Substitutions in a minibinder against synaptotagmin

The target was synaptotagmin from Euacanthomorphacea, possibly a single domain of it.

Target sequence: CSRMFAFQEGKSERLGDICLSLRYVPTAGKLTVVVLEAKNLKKMDVGGLSDPYVKIHLMQNGKRLKKKKTSIKKNTLNPYYNESFSFEVPCEQIEVAVTVLDYDKIGKNDAIGKVLLGGTSTGTELRHWSDMLANPRRPIAQWHGLKPEDEVNALMSNKK

Starting binder, the first parent sequence: QYSDDDYEFFFFKFLDYIVIIEIDLKEKKAVADFLSSKQKTQKRVPGSKIADFMKEILEEAKKQ

Computed backbone of the complex, before any changes:
Amino acid sequence: CSRMFAFQEGKSERLGDICLSLRYVPTAGKLTVVVLEAKNLKKMDVGGLSDPYVKIHLMQNGKRLKKKKTSIKKNTLNPYYNESFSFEVPCEQIEVAVTVLDYDKIGKNDAIGKVLLGGTSTGTELRHWSDMLANPRRPIAQWHGLKPEDEVNALMSNKK
Amino acid sequence: QYSDDDYEFFFFKFLDYIVIIEIDLKEKKAVADFLSSKQKTQKRVPGSKIADFMKEILEEAKKQ
């Protein structure tokens, strides 16, 4: 029965959550993103826990302008960062893509999940962006549910 | 135009909460945001109520 999706929780399992703080100072054109923590990250298929880090891409009109990364936290599904990243940008047509990755020294680093913040986003991401703009110079923090990277990439204008 | 020297911000973790305290240096007033990682909720608390709310969090934690 389709309304009994609980029997397929493996397919609908959550990827984890991330808490971010956003602050914009309009007179300086300064956007500050603080990666505070992530929680309940989905364990990758291999044994042991993950070594998560967070990558931040600043996007404008679908183009990647800047990239920043947190430190790597070892062997945890609940990393605490409290790491701040600032960008000098006008807020118009700016998006911030935040990706949580599992560090792997030998292979490719796999994305655990992703969120997109910006005026064209939806849900908690749009509310957070709007709250940041409505409260200049104040740090506004919010939790977000991580989404599959492919789903978020489909929303980004650089996909064309 | 408004400078960051008018405000101080403190970010820290208290049990299952992230706490962000904003202090208005001119008015000498504080406000805090409490963000629960467990419930994925947030609450803004005036400076006069910060201690009371932290006590509520501690009492809630003891019941677990």
């Amino acid at each position: 029965c389709s309304r009994m999706f609980a029997f397929q929780e493996g397919k609908s399992e959550r990827l984890g959550d991330i808490c971010l703080s956003l602050r914009y100072v309009p007179t300086a054109g300064k956007l500050t993103v603080v990666v505070l923590e992530a929680k309940n990250l989905k364990k990758m298929d291999v044994g042991g826990l993950s070594d998560p880090y967070v990558k931040i891409h600043l996007m404008q009109n679908g183009k990647r302008l800047k990239k920043k990364k947190t430190s790597i936290k070892k062997n945890t599904l609940n990393p605490y960062y409290n790491e701040s990243f600032s960008f000098e940008v006008p807020c118009e047509q700016i998006e911030v893509a935040v990706t949580v990755l599992d560090y792997d020294k030998i292979g490719k680093n796999d994305a655990i999940g992703k969120v997109l913040l910006g005026g064209t986003s939806t849900g908690t991401e749009l509310r957070h962006w709007s709250d940041m703009l409505a409260n200049p110079r104040r740090p506004i923090a919010q939790w977000h549910g991580l989404k599959p990277e492919d789903e978020v990439n489909a929303l980004m204008s650089n996909k064309k | 135009q408004y400078s960051d020297d008018d405000y101080e911000f403190f970010f820290f973790k208290f049990l299952d909460y992230i706490v962000i305290i904003e202090i208005d240096l001119k008015e000498k007033k504080a406000v805090a945001d409490f963000l629960s990682s467990k419930q994925k909720t947030q609450k803004r608390v005036p400076g006069s109520k910060i201690a009371d709310f932290m006590k509520e969090i501690l009492e809630e934690a003891k019941k677990q």

All structures and outcomes here were computed by comparing modelled complexes, and none was measured.

When the substitution of valine 31 to glutamate was introduced into the binder, the predicted complex was about as tight as before. Neither side chain made steady contact with the target from this strand position, so the added charge presumably had little to act on. The parent sequence was kept.

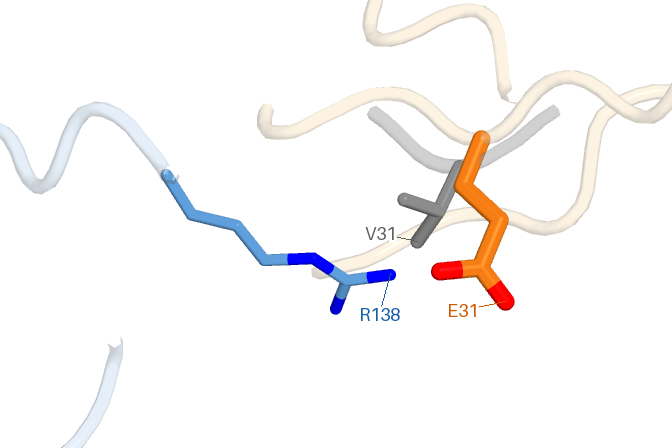
Valine 31 to glutamate with the target's Arg138, showing the old side chain in gray, the new in orange and target residues in blue. In every panel, a dashed line is a polar contact in that particular model; the discussion ignores those that don't recur across predictions.

With lysine 13 changed to leucine, the binder's predicted hold loosened sharply. Lys13 had formed a salt bridge with the target's Glu37 and packed against Tyr80, though it lay near the like charge of Lys39. The mutant had no reliable modelled position on the target and was dropped. Leucine cannot pair with a carboxylate, so the bridge probably mattered more than the repulsion.

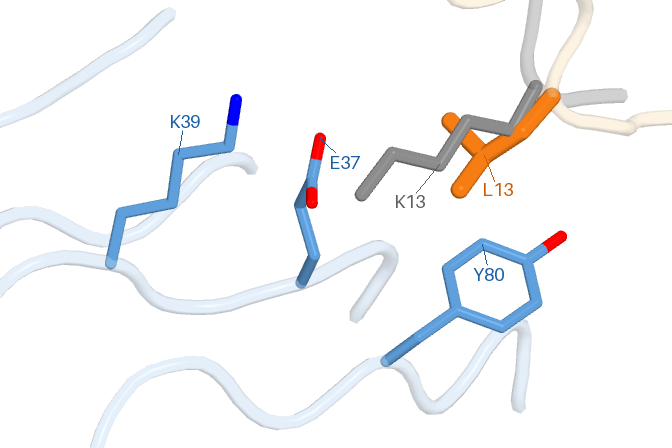
Lysine 13 to leucine, with the target's Glu37, Lys39 and Tyr80.

With glutamine 39 to glycine, the binder was expected to bind much as before. Neither residue engaged the target steadily from this loop. The binder's Ile18 stopped packing against the target's Cys19, at no evident cost, and the parent sequence stayed.

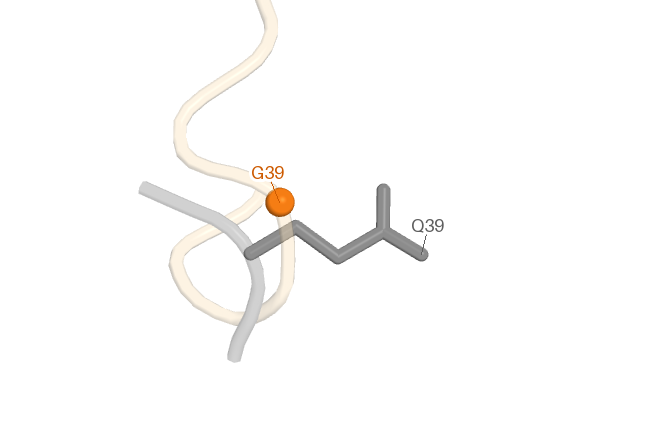
Glutamine 39 to glycine, with no target residue near enough to draw.

The mutant combining isoleucine 20 to alanine and leucine 35 to lysine looked, in prediction, like a far worse binder than the parent sequence. Leu35 had rested against the target's Ala141 and Trp143, while Ile20 grazed Leu36, Pro139 and Ala141. The mutant could not be placed with confidence and was discarded. Shrinking one nonpolar side chain and charging another plausibly spoiled this hydrophobic patch, but their effects could not be separated.

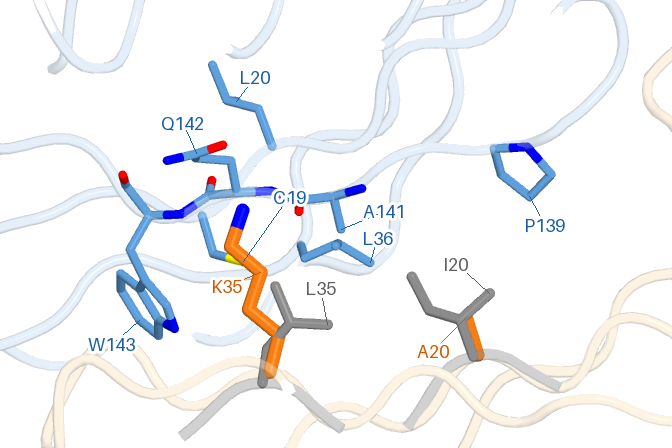
Isoleucine 20 to alanine and leucine 35 to lysine, laid onto the earlier pose, with target residues including Pro139, Ala141 and Trp143.

All told, the mutant with glutamate 22 to glutamine and leucine 25 to lysine was predicted to bind more strongly. Glu22 had packed and formed a salt bridge with the target's Arg138, whereas Gln22 only brushed Arg137, Arg138 and Pro139. Position 25 made no steady contact in either form. The binder's Asp33 took over the bridge to Arg138, its Ile20 settled against Pro139 and its Lys13 packed on Glu37, although its Lys40 lost a bridge to Asp17 and its Ile18 left Cys19. This rearrangement may explain the gain, which belonged to the pair. Both substitutions entered the parent sequence.

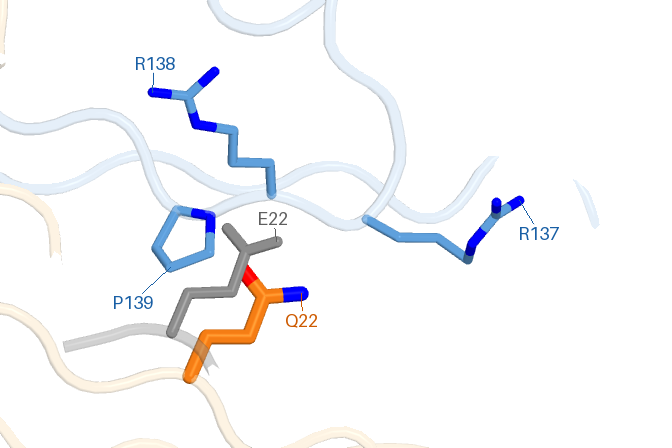
Glutamate 22 to glutamine, with the target's Arg137, Arg138 and Pro139.

When tyrosine 2 to leucine and glutamine 42 to tryptophan were introduced together, the modelled complex was weaker. Tyr2 had lain against the target's Arg23, Thr32 and Val34, and Gln42 had hydrogen bonded to the backbone of Pro139 and Ala141. Neither replacement held a steady contact. The binder shifted, gaining a salt bridge from its Asp6 to the target's Arg137 but losing that from Asp33 to Arg138. Either substitution could have been responsible, and neither was kept.

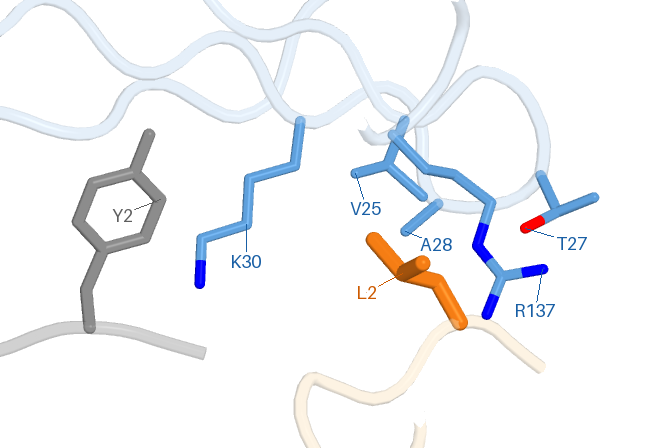
Tyrosine 2 to leucine, with the old binder laid onto the new pose and target residues including Val25, Thr27 and Lys30.

Once phenylalanine 9 to leucine and glutamine 42 to tyrosine were both present, the predicted hold loosened greatly. Leu9 still packed against the target's Arg23 and Pro139, as Phe9 had, but Tyr42 lost the glutamine's hydrogen bonds and found no steady partner. That made position 42 the likelier cause, although a smaller side chain at 9 might also have contributed. The mutant was set aside.

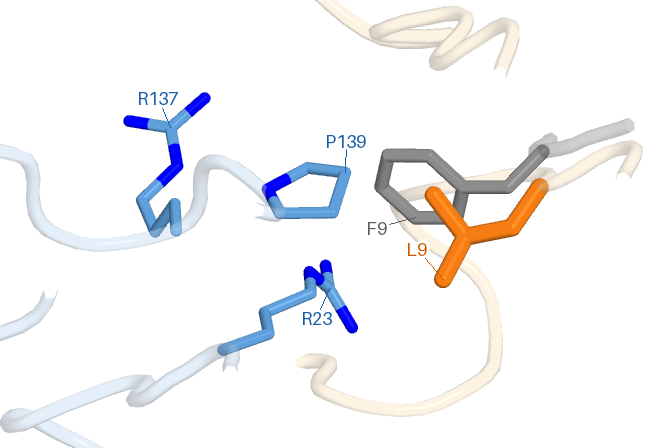
Phenylalanine 9 to leucine, with the target's Arg23, Arg137 and Pro139.

With tyrosine 7 to histidine and phenylalanine 11 to tryptophan, the binder was expected to bind far less avidly. Tyr7 had only skimmed the target's Arg23 and Arg137. Phe11 had packed against Ser21, Val34 and Leu36 on the target's strands, while its backbone hydrogen bonded to Asn82. No dependable pose emerged, perhaps because the larger indole ring did not fit there, and the pair was rejected.

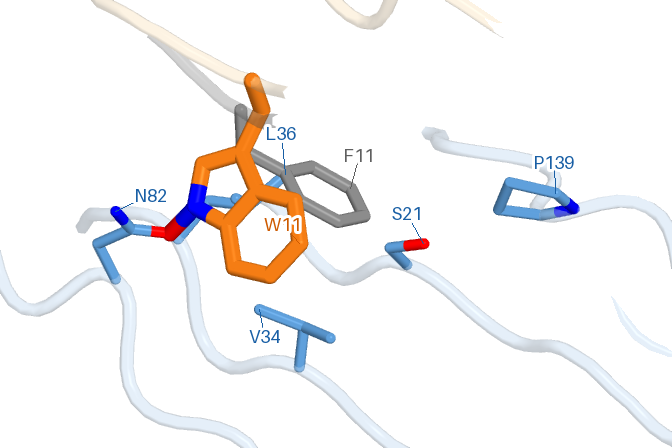
Phenylalanine 11 to tryptophan, with target residues including Ser21, Val34, Leu36 and Asn82.

The mutant carrying phenylalanine 12 to tyrosine and arginine 44 to leucine looked like a worse binder in the model. Phe12 had lightly touched the target's Tyr80, and Arg44 had packed against Arg138 despite their like charges. Neither new residue made steady contact, and the binder's Gln42 lost its hydrogen bonds to the target backbone. Any relief of repulsion was apparently outweighed, so the parent sequence stood.

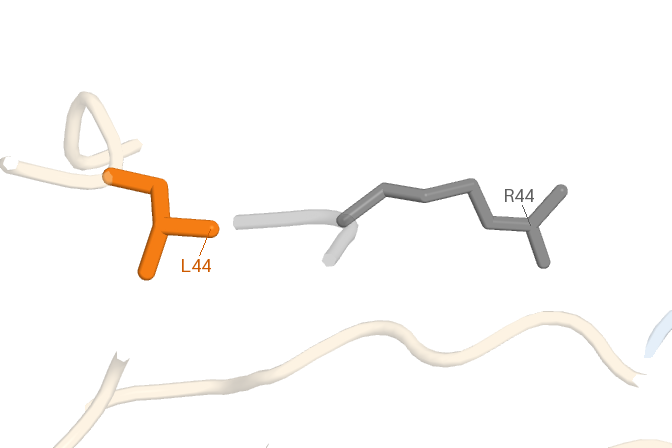
Arginine 44 to leucine, with the old binder laid onto the new pose and no target residue near enough to draw.

Overall, the mutant with glutamine 1 to glycine and tyrosine 2 to asparagine was predicted to bind more weakly. Gln1 had just reached the target's Asn82, and both that touch and the packing of Tyr2 disappeared. The binder shifted, and its Phe11 lost hold of the target's Ser21 and Asn82. Both mutants lacking Tyr2 had moved, which suggested that the ring helped to seat the binder, though it was never replaced alone. Neither change was retained.

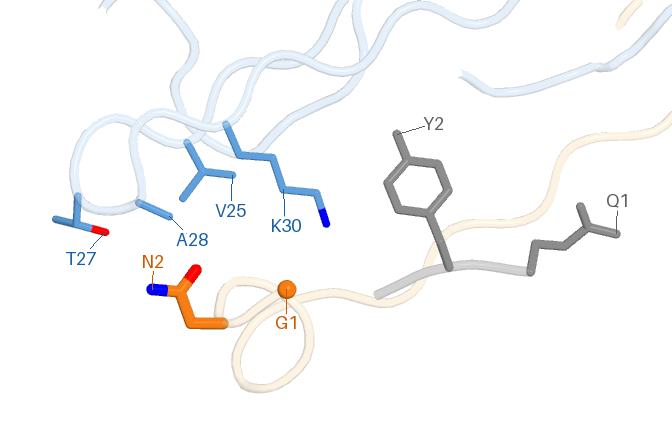
Glutamine 1 to glycine and tyrosine 2 to asparagine, with the old binder laid onto the new pose and the target's Val25, Thr27, Ala28 and Lys30.

When glutamine 42 to phenylalanine was introduced alone, the computed complex was much weaker. The hydrogen bonds to the target's Pro139 and Ala141 gave way to glancing contact with its Arg3 and Met4. An amide can bond to exposed backbone groups, whereas a phenyl ring offers no comparable donor or acceptor. Since tryptophan and tyrosine had also lost these bonds, the site seemed to need the amide's size and polarity. Gln42 stayed.

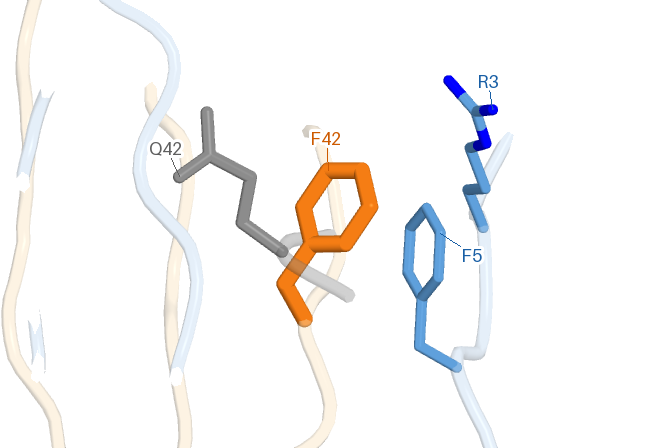
Glutamine 42 to phenylalanine, with the old binder laid onto the new pose and the target's Arg3 and Phe5.

Given phenylalanine 11 to methionine and lysine 40 to glycine, the predicted hold slackened greatly. Met11 preserved the phenylalanine's contacts and also reached the target's Pro139, while Gly40 gave up only a faint touch on Gln142. These local changes did little to explain the result. The binder's Gln42, however, again lost its hydrogen bonds, possibly because the nearby glycine altered its loop. The mutant was dropped.

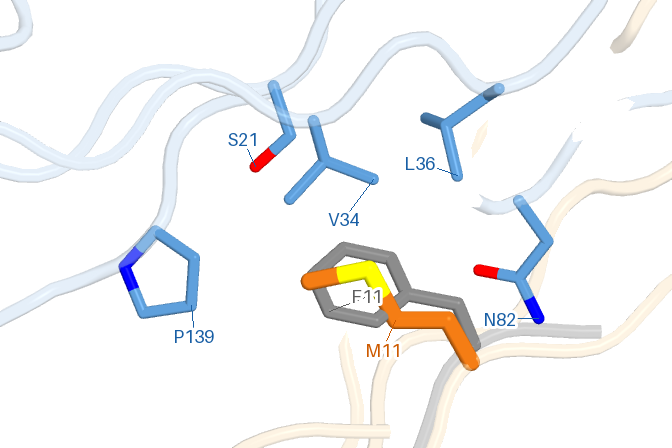
Phenylalanine 11 to methionine, with target residues including Val34, Leu36 and Pro139.

With aspartate 4 to glutamate and phenylalanine 11 to tryptophan, the binder was expected to bind much less avidly. Asp4 had formed a salt bridge with the target's Arg23, and glutamate kept the charge on a longer arm, yet the mutant had no convincing pose. Trp11 was common to both mutants that changed this position and lost their pose, which pointed to its bulk without proving it. The parent sequence was unchanged.

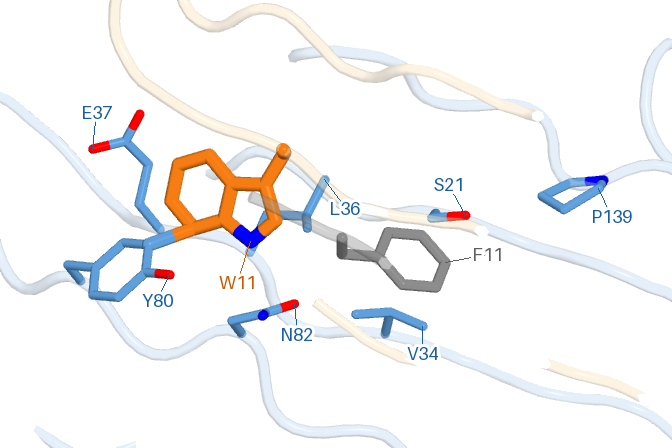
Phenylalanine 11 to tryptophan, with target residues including Val34, Leu36, Glu37 and Tyr80.

The mutant pairing isoleucine 20 to methionine with aspartate 33 to glutamine looked, by computation, like a far poorer binder. Met20 packed on the target's Pro139 as Ile20 had. Gln33 traded the salt bridge with Arg138 for packing and a hydrogen bond to the backbone of Ala141. The binder's Gln42 lost its bond to Pro139 and its Leu35 left Trp143, although its Lys40 regained Asp17. The new contacts seemingly displaced more useful ones, and the pair was not kept.

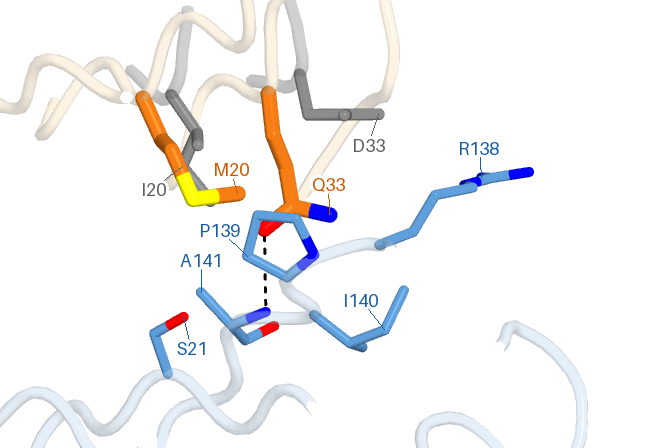
Isoleucine 20 to methionine and aspartate 33 to glutamine, with target residues including Arg138, Pro139 and Ala141.

All told, glutamine 39 to glycine, now made in the parent sequence containing Gln22 and Lys25, gave stronger predicted binding. Position 39 still had no steady partner, and the only new contact was distant, between the binder's Tyr2 and the target's Ser84. Glycine may have eased the loop's geometry, but the contacts did not establish why. A substitution that had been neutral thus helped in a different background, and it was carried forward.

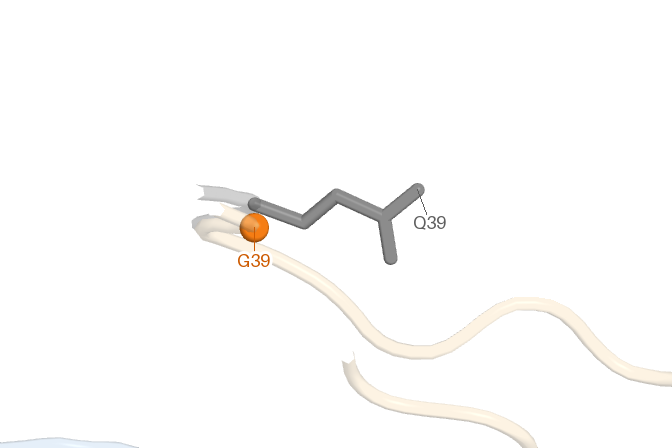
Glutamine 39 to glycine, with no target residue close enough to appear.

When glutamine 1 to asparagine and threonine 41 to lysine were introduced, the predicted complex was tighter. Gln1 had by then been hydrogen bonding to the target's Asn82, and the shorter Asn1 kept such a bond while adding a backbone hydrogen bond. Position 41 made no steady contact before or after. Better anchoring of the N terminus was a plausible reason, though an indirect effect of Lys41 remained possible. Both joined the parent sequence.

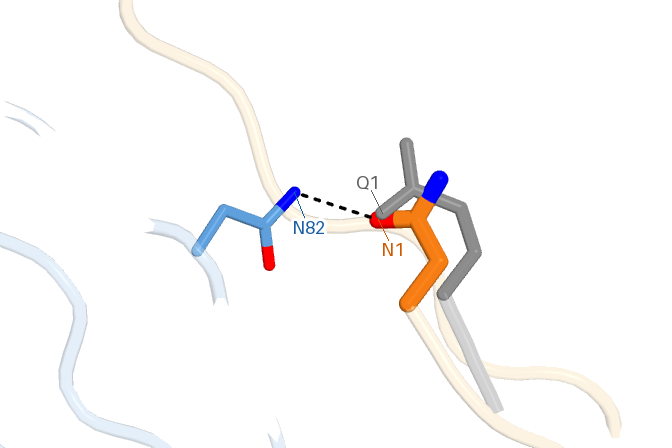
Glutamine 1 to asparagine, with the target's Asn82.

Once phenylalanine 9 to glutamate and leucine 35 to methionine were present, the modelled hold loosened severely. Glu9 still packed against the target's Arg23 and Pro139 and added a salt bridge to Arg23. Met35 kept Ala141 and Gln142 but lost Trp143, and the binder's Tyr2 left the target's Val34. The new charge pair apparently could not repay the lost nonpolar packing, and the mutant was discarded.

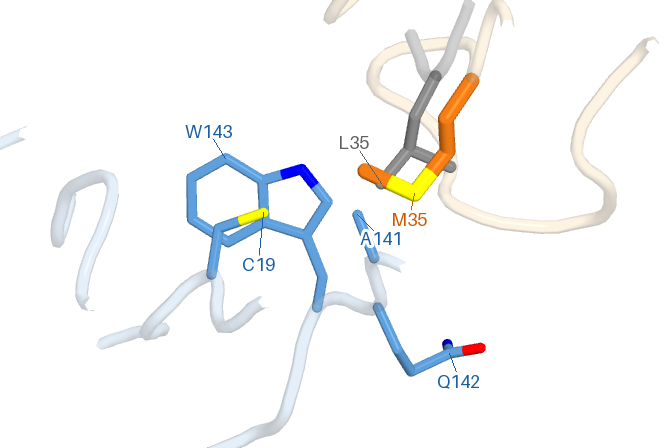
Leucine 35 to methionine, with the target's Cys19, Ala141, Gln142 and Trp143.

The best design therefore carried glutamine 1 to asparagine, glutamate 22 to glutamine, leucine 25 to lysine, glutamine 39 to glycine and threonine 41 to lysine. It was predicted to bind far better than the starting binder, with a confidently modelled interface.

Final binder: NYSDDDYEFFFFKFLDYIVIIQIDKKEKKAVADFLSSKGKKQKRVPGSKIADFMKEILEEAKKQ

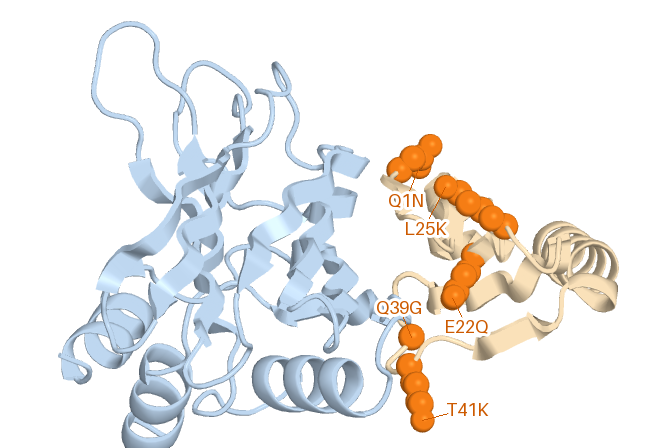
The whole final complex, with the target pale blue, the binder pale orange and side chains that differ from the start as orange spheres.

For this target, the predictions favored aromatic packing across the strands: the binder's Tyr2 against Arg23, Thr32, Val34 and Ser84, its Phe9 against Arg23 and Pro139, and its Phe11 against Ser21, Val34 and Leu36. They also favored branched nonpolar side chains, with Ile20 on the target's Pro139 and Leu35 on Ala141, Gln142 and Trp143. Most of these preferences were inferred from paired substitutions. Single substitutions gave firmer support for a positive charge at binder position 13, facing the target's Glu37, and for glutamine at 42, bonding to the backbone of Pro139 and Ala141.

The favored design also had an acid at binder position 4 for the target's Arg23, a short amide at 1 for Asn82, and glycine in the loop at 39. The predictions argued against aromatic rings at 42, leucine at 13 and probably tryptophan at 11, and against gaining a polar contact at the expense of established packing or the hydrogen bonds of Gln42.